# Mutating a minibinder against a Bacillaceae thioredoxin family protein

Target, a thioredoxin family protein from Bacillaceae: MVKEISQTDISKLQTSSKKSVVFFYTPLCGTCKLASQMLKITDEALGAESIELFECNLNLHPEMAVQWEIESVPCLLFISGGKVREKLYSFRSVDYIFEKLQVFFTVK

Starting minibinder, 70 residues: SEKFKKRLSKFSREQLEKLKELIKEYMDTIIEFLDSDDSEDLSEEDIKEFKQDIAILALFLFIIQKILKQ

The two are predicted to dock like this:
Amino acid sequence: MVKEISQTDISKLQTSSKKSVVFFYTPLCGTCKLASQMLKITDEALGAESIELFECNLNLHPEMAVQWEIESVPCLLFISGGKVREKLYSFRSVDYIFEKLQVFFTVK
Amino acid sequence: SEKFKKRLSKFSREQLEKLKELIKEYMDTIIEFLDSDDSEDLSEEDIKEFKQDIAILALFLFIIQKILKQ
């Protein structure tokens, strides 16, 4: 389930060994709305219990853009072991995002 | 894709209903976005990808609705 990131979640991204995916957006961003809906479809389709999928409003957490070097929104950030594994700015299609998430959570 | 289709058969009816609503909302939002001024910044490839996504999602909706009527 995709949820809005909390300060506790932010702290865990740096130290957790778990795989996480963070979707960065801002309000009033049309492409972000589309990307968010793509992500919700893929999250539901994956049904994975070990997936930590977060949404992050960069207006509320501007420090995250600096820390993770987010250049634009929408952005999908793949993190494992406190390291960036992949950073996507082009979402393409629901099928593309589904495959990216499935591969990420099945490897390692 | 085939992997996405295969998962649909394993979902509960509640999950399928939720997925159906999410896909419908997304398809509606794409249509609204493509009709808006915001789409003027999109490349020809981006527009093509959205149209292809709609076509594939329409197929998924058909499959989901077929399963739900079993």

The target's site spans a helical stretch from G30 to L46 and a second region from R92 to Q102. The binder faces it with three helices and adjoining loops. None of these binders has been made or assayed, so all structures and binding effects are predictions.

Every mutation is in the binder, and each mutant is built from and compared with the best design so far.

## Helices 1 and 2, with position 57

Is binding lower or higher after R7K?

Prediction: Neither; it is essentially the same. In helix 1, lysine gives up arginine's hydrogen bond to the target's L46 backbone but rests against L46 and F98. Another long, positive side chain seems sufficient. R7 stays.

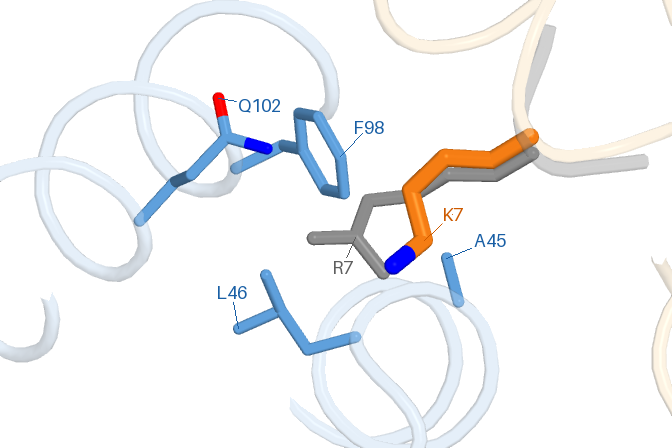
R7K near target A45, L46, F98 and Q102, with the old side chain gray, the new one orange and target residues blue. These views use one predicted model apiece and draw its polar contacts as dashes; the text goes by what most predictions agree on, which may be fewer bonds.

Does L22F with L57Y improve binding, or is it a liability?

Prediction: It is a large liability. F22 in helix 2 still meets target K40, I41 and E44, and Y57 in helix 3 still meets V94. However, the binder's K18 loses its salt bridge to E44, and its F4 shifts from F98 to I41. The rings may be too bulky, though neither can be blamed individually.

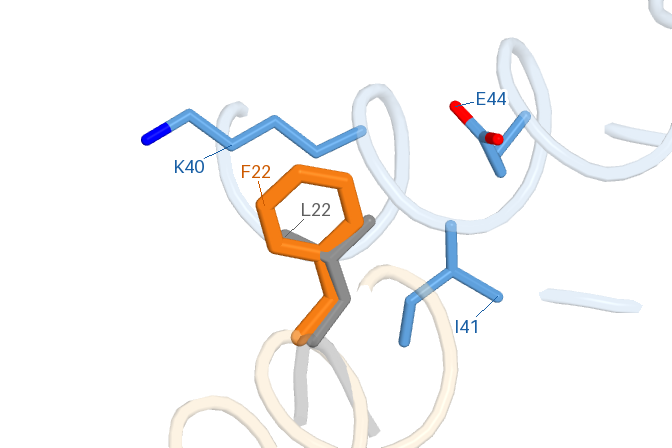
L22F with target K40, I41 and E44.

Is the F33L mutant better, worse or the same for binding?

Prediction: About the same. F33 in helix 2 covers target G30, T31 and L34, whereas leucine only grazes L34. The ring's extra coverage appears dispensable, but the mutation is not kept.

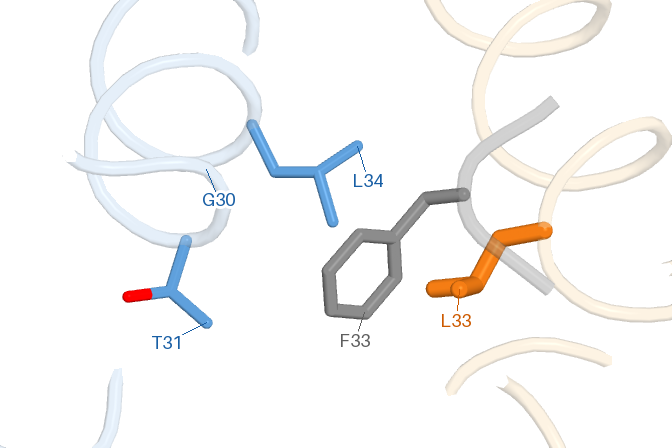
F33L with target G30, T31 and L34.

What consequence does F4M have for binding?

Prediction: Essentially none. F4 in helix 1 lies against target A45 and F98, and methionine retains only F98. An aromatic ring is apparently optional here.

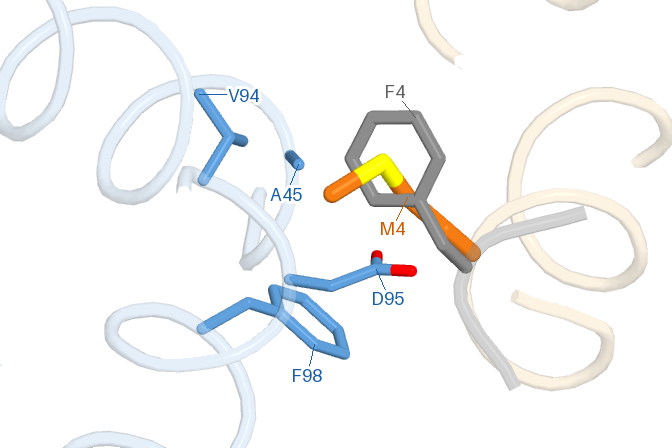
F4M with target A45, V94, D95 and F98.

Does L22D strengthen or weaken binding?

Prediction: Neither; it stays about the same. Aspartate loses leucine's contact with target I41 and sits near the like-charged E44, but forms a salt bridge with K40. These effects may cancel. The starting design remains the best so far.

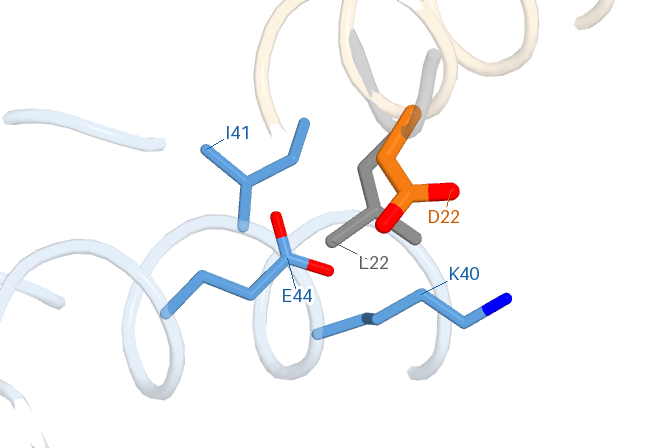
L22D with target K40, I41 and E44.

Is binding lower or higher after Y26W with L57I?

Prediction: Much lower. Y26 in helix 2 nestles among target L34, Q37, M38, I41 and V94. Tryptophan loses L34 and V94, while I57 keeps leucine's contact with V94. A poor fit of the larger ring is plausible, but the branched isoleucine could also contribute.

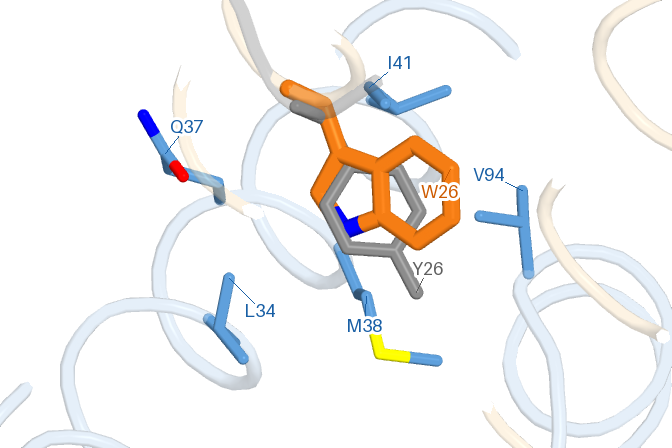
Y26W with target L34, Q37, M38, I41 and V94.

## Around the target's D95 and F98

Does F60Y improve binding, or is it a liability?

Prediction: It improves binding. F60 in helix 3 has no lasting contact with the target. Tyrosine leans against target D95 and hydrogen-bonds to it, so the added hydroxyl probably explains the gain. The binder's F4 also picks up I41. This mutant becomes the best design so far.

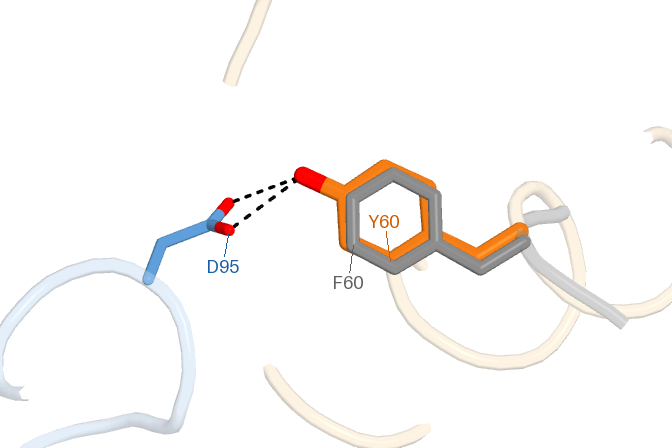
F60Y with target D95.

Is the mutant with F4H and F33D better, worse or the same?

Prediction: Far worse. H4 leaves target I41, A45 and F98 and merely brushes D95, while D33 leaves G30 and T31 and scarcely reaches L34. The binder's S1 and K3 also lose polar links to D95 and E99. Nonpolar replacements were tolerated at both positions, so polarity may be the problem at either or both.

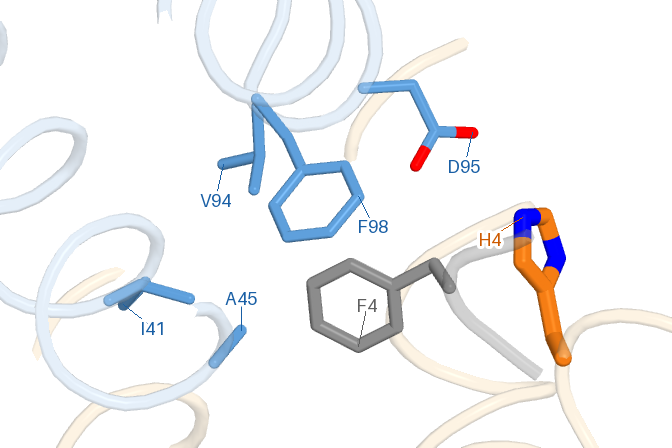
F4H with target I41, A45, V94, D95 and F98.

What consequence does R7Y have for binding?

Prediction: Binding becomes weaker. Tyrosine keeps the contact with target F98 and even adds a hydrogen bond to Q102, so the contacts do not explain the drop. Since lysine was tolerated, positive charge or flexibility may matter.

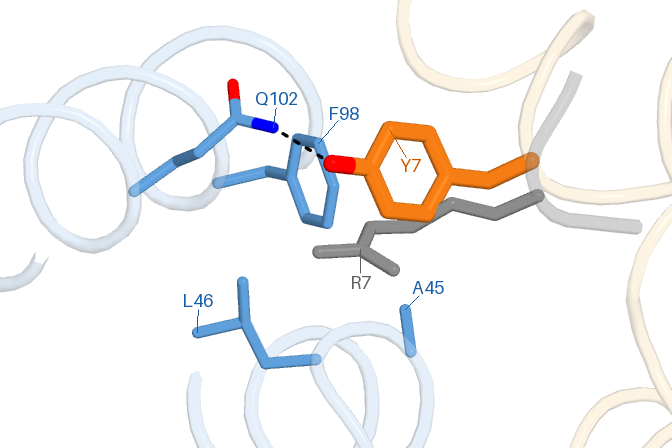
R7Y with target A45, L46, F98 and Q102.

## Along the target's Q37 to A45

Does F11W strengthen or weaken binding?

Prediction: It weakens binding. F11, in the loop after helix 1, touches target A45, and tryptophan reaches E44 as well. The wider contact brings no benefit, perhaps because the larger ring is awkward to accommodate.

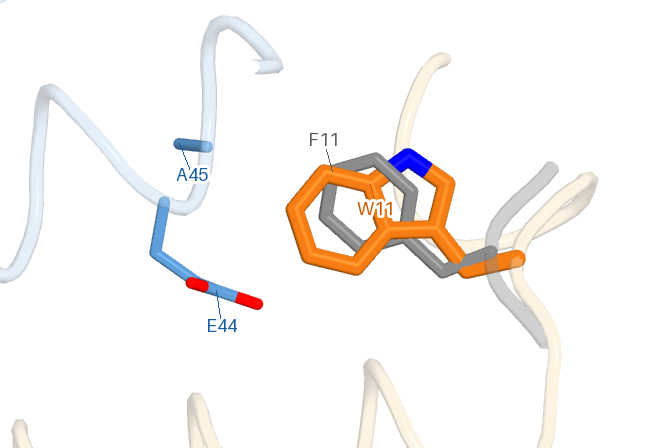
F11W with target E44 and A45.

Is binding lower or higher after E25D?

Prediction: Neither; it is essentially unchanged. Both acids only skim target Q37 from helix 2, so shortening this peripheral side chain probably matters little. E25 stays.

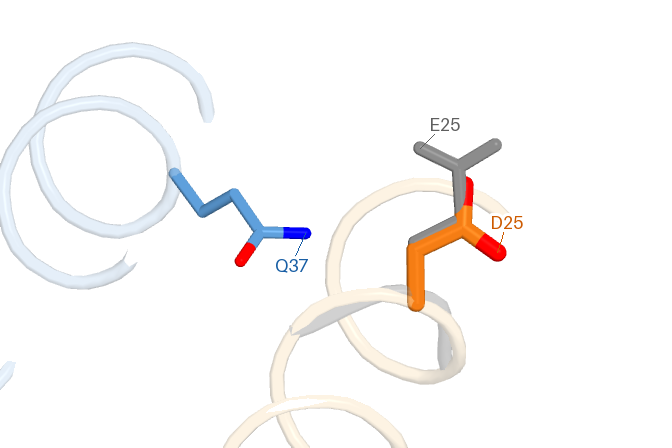
E25D with target Q37.

Does L19F with L22R improve binding, or is it a liability?

Prediction: It is a large liability. In helix 2, F19 adds target A45 to leucine's contacts with I41 and E44. R22 keeps its neighbors and forms a salt bridge with E44, but approaches the positive K40. The binder's I23 loses I41. Crowding or repulsion could be responsible, and the mutations' effects cannot be separated.

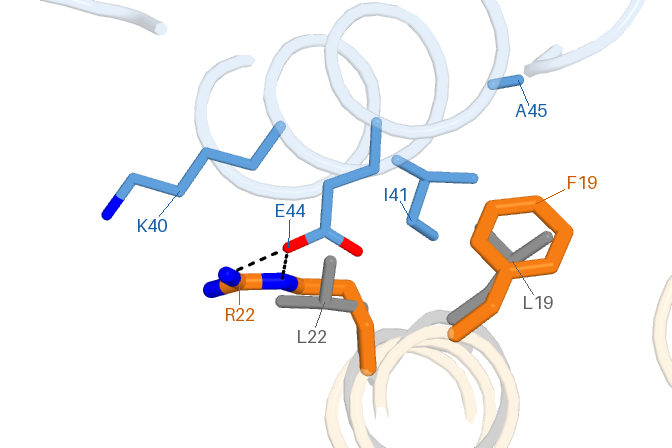
L22R and L19F with target K40, I41, E44 and A45.

## Helix 3 and positions across the interface

Is the D53F mutant better, worse or the same for binding?

Prediction: Far worse. D53 in helix 3 sits against target S93 and hydrogen-bonds to the V94 backbone. Phenylalanine's side chain cannot make that bond, and the model cannot place it reliably. This spot likely needs a small hydrogen-bond acceptor.

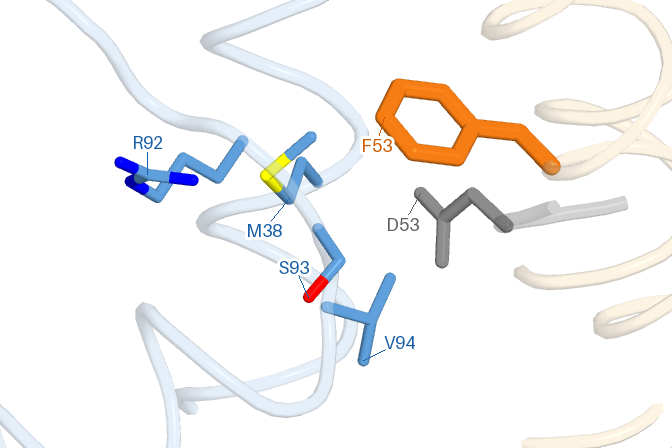
D53F with target M38, R92, S93 and V94.

What consequence do T29S and F50Y together have for binding?

Prediction: Binding becomes stronger. In helix 2, serine keeps threonine's hydrogen bond to target Q37 but sheds its packing against K33, L34 and Q37. In helix 3, Y50 touches L34 just as phenylalanine did. The contacts do not account for the gain, and neither mutation can be credited alone. Both join F60Y in the best design so far.

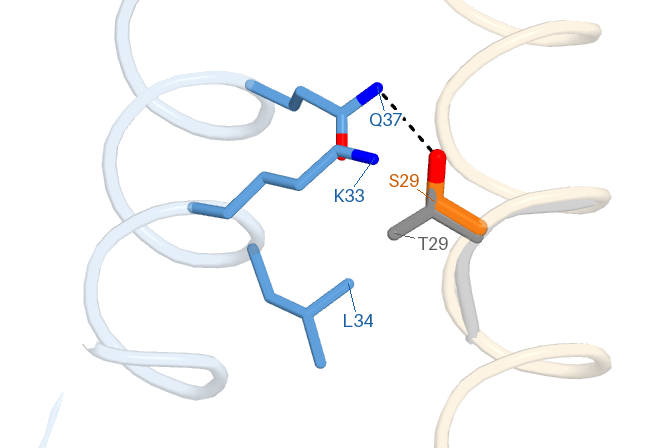
T29S with target K33, L34 and Q37.

Does F4G with R7Y strengthen or weaken binding?

Prediction: It weakens binding. Glycine gives up F4's contacts with target I41, A45 and F98. Y7 keeps F98 and a hydrogen bond to the A45 backbone, but loses the bond to L46 and the salt bridge that R7 now makes with the target's E49. R7Y was already unfavorable alone, so glycine's share is uncertain.

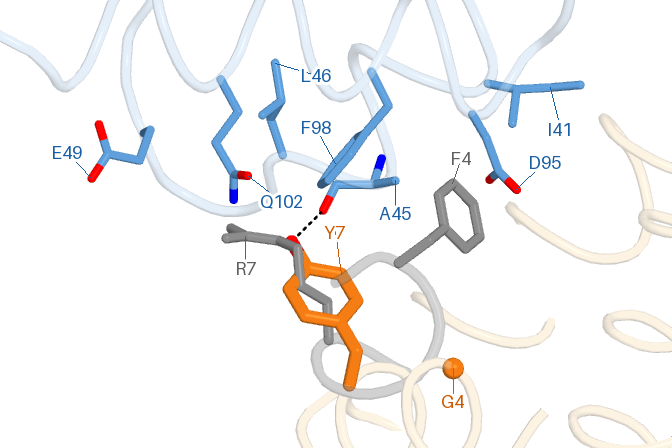
R7Y and F4G with target I41, A45, L46, E49, D95, F98 and Q102.

Is binding lower or higher after E49N?

Prediction: Neither; it is about the same. The binder's own E49, in helix 3, forms a salt bridge with target R92. Asparagine keeps the contact without the charge, suggesting that the bridge contributes little. E49 stays.

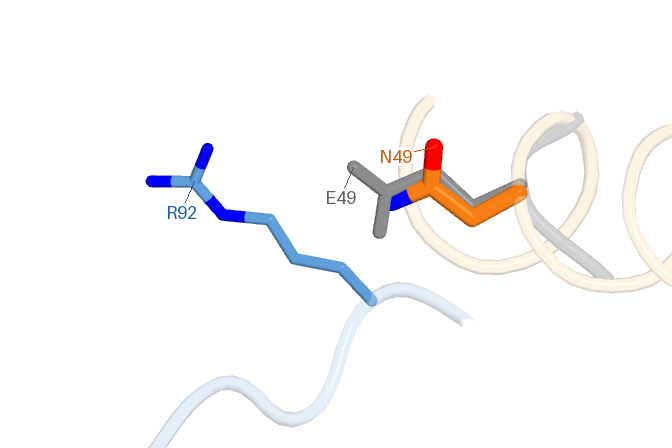
E49N with target R92.

Does F4M with K18R improve binding, or is it a liability?

Prediction: Neither; it is roughly neutral. M4 holds no stable target contact this time, while R18 in helix 2 preserves lysine's salt bridge to target E44. The binder's R7 gains a bridge to D95 as its K3 loses one to E99, and such shifts may balance out. Neither mutation is kept.

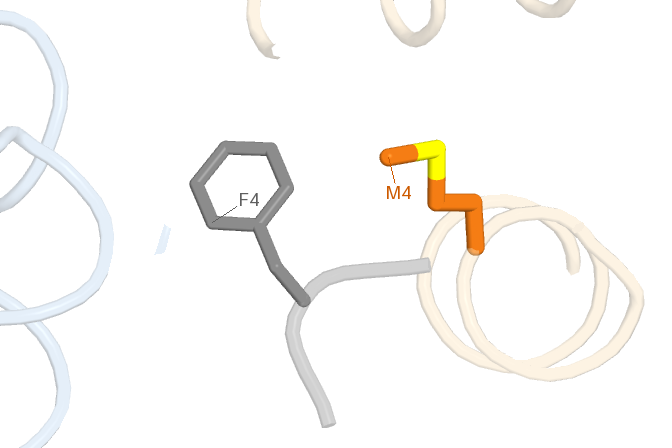
F4M, with the old binder laid onto the new pose and no target residue close enough to be drawn.

## What the target asks of a binder

The best design overall carries T29S, F50Y and F60Y. It is predicted to bind far better than the start, with a confidently modelled interface.

Final sequence: SEKFKKRLSKFSREQLEKLKELIKEYMDSIIEFLDSDDSEDLSEEDIKEYKQDIAILALYLFIIQKILKQ

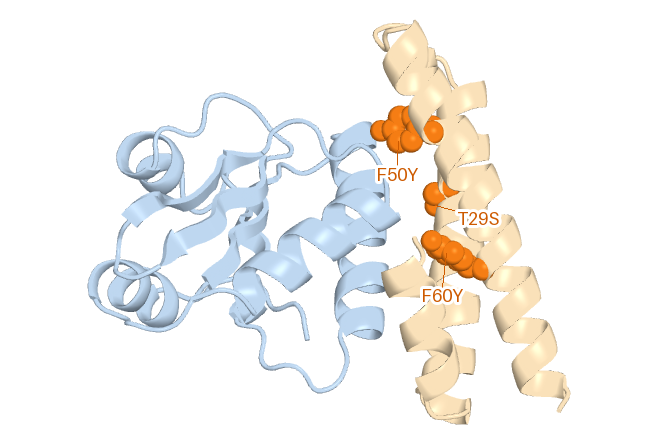
The final complex, with the target pale blue, the binder pale orange and side chains that differ from the start as orange spheres.

The predictions favor a binder whose helix 2 covers the target's nonpolar L34, M38, I41 and V94, with Y26 in the middle, L19, L22 and I23 alongside, and L57 contributing from helix 3. Around this core they favor well-placed hydrogen bonds: aspartate at 53 for the target's V94 backbone, and tyrosine at 60 for its D95. Serine at 29 and tyrosine at 50 are favored as a pair, and position 7 does best with arginine or lysine.

There is latitude elsewhere. Methionine at 4, leucine at 33, aspartate at 22 or 25, and asparagine at 49 each leave predicted binding about unchanged.

The predictions argue against phenylalanine at 53, tyrosine at 7 and tryptophan at 11. They also disfavor the pairs that add bulk among positions 19, 22, 26 and 57, and polar residues at 4 and 33 together. On this target, a larger side chain or an extra contact is no guarantee of better predicted binding.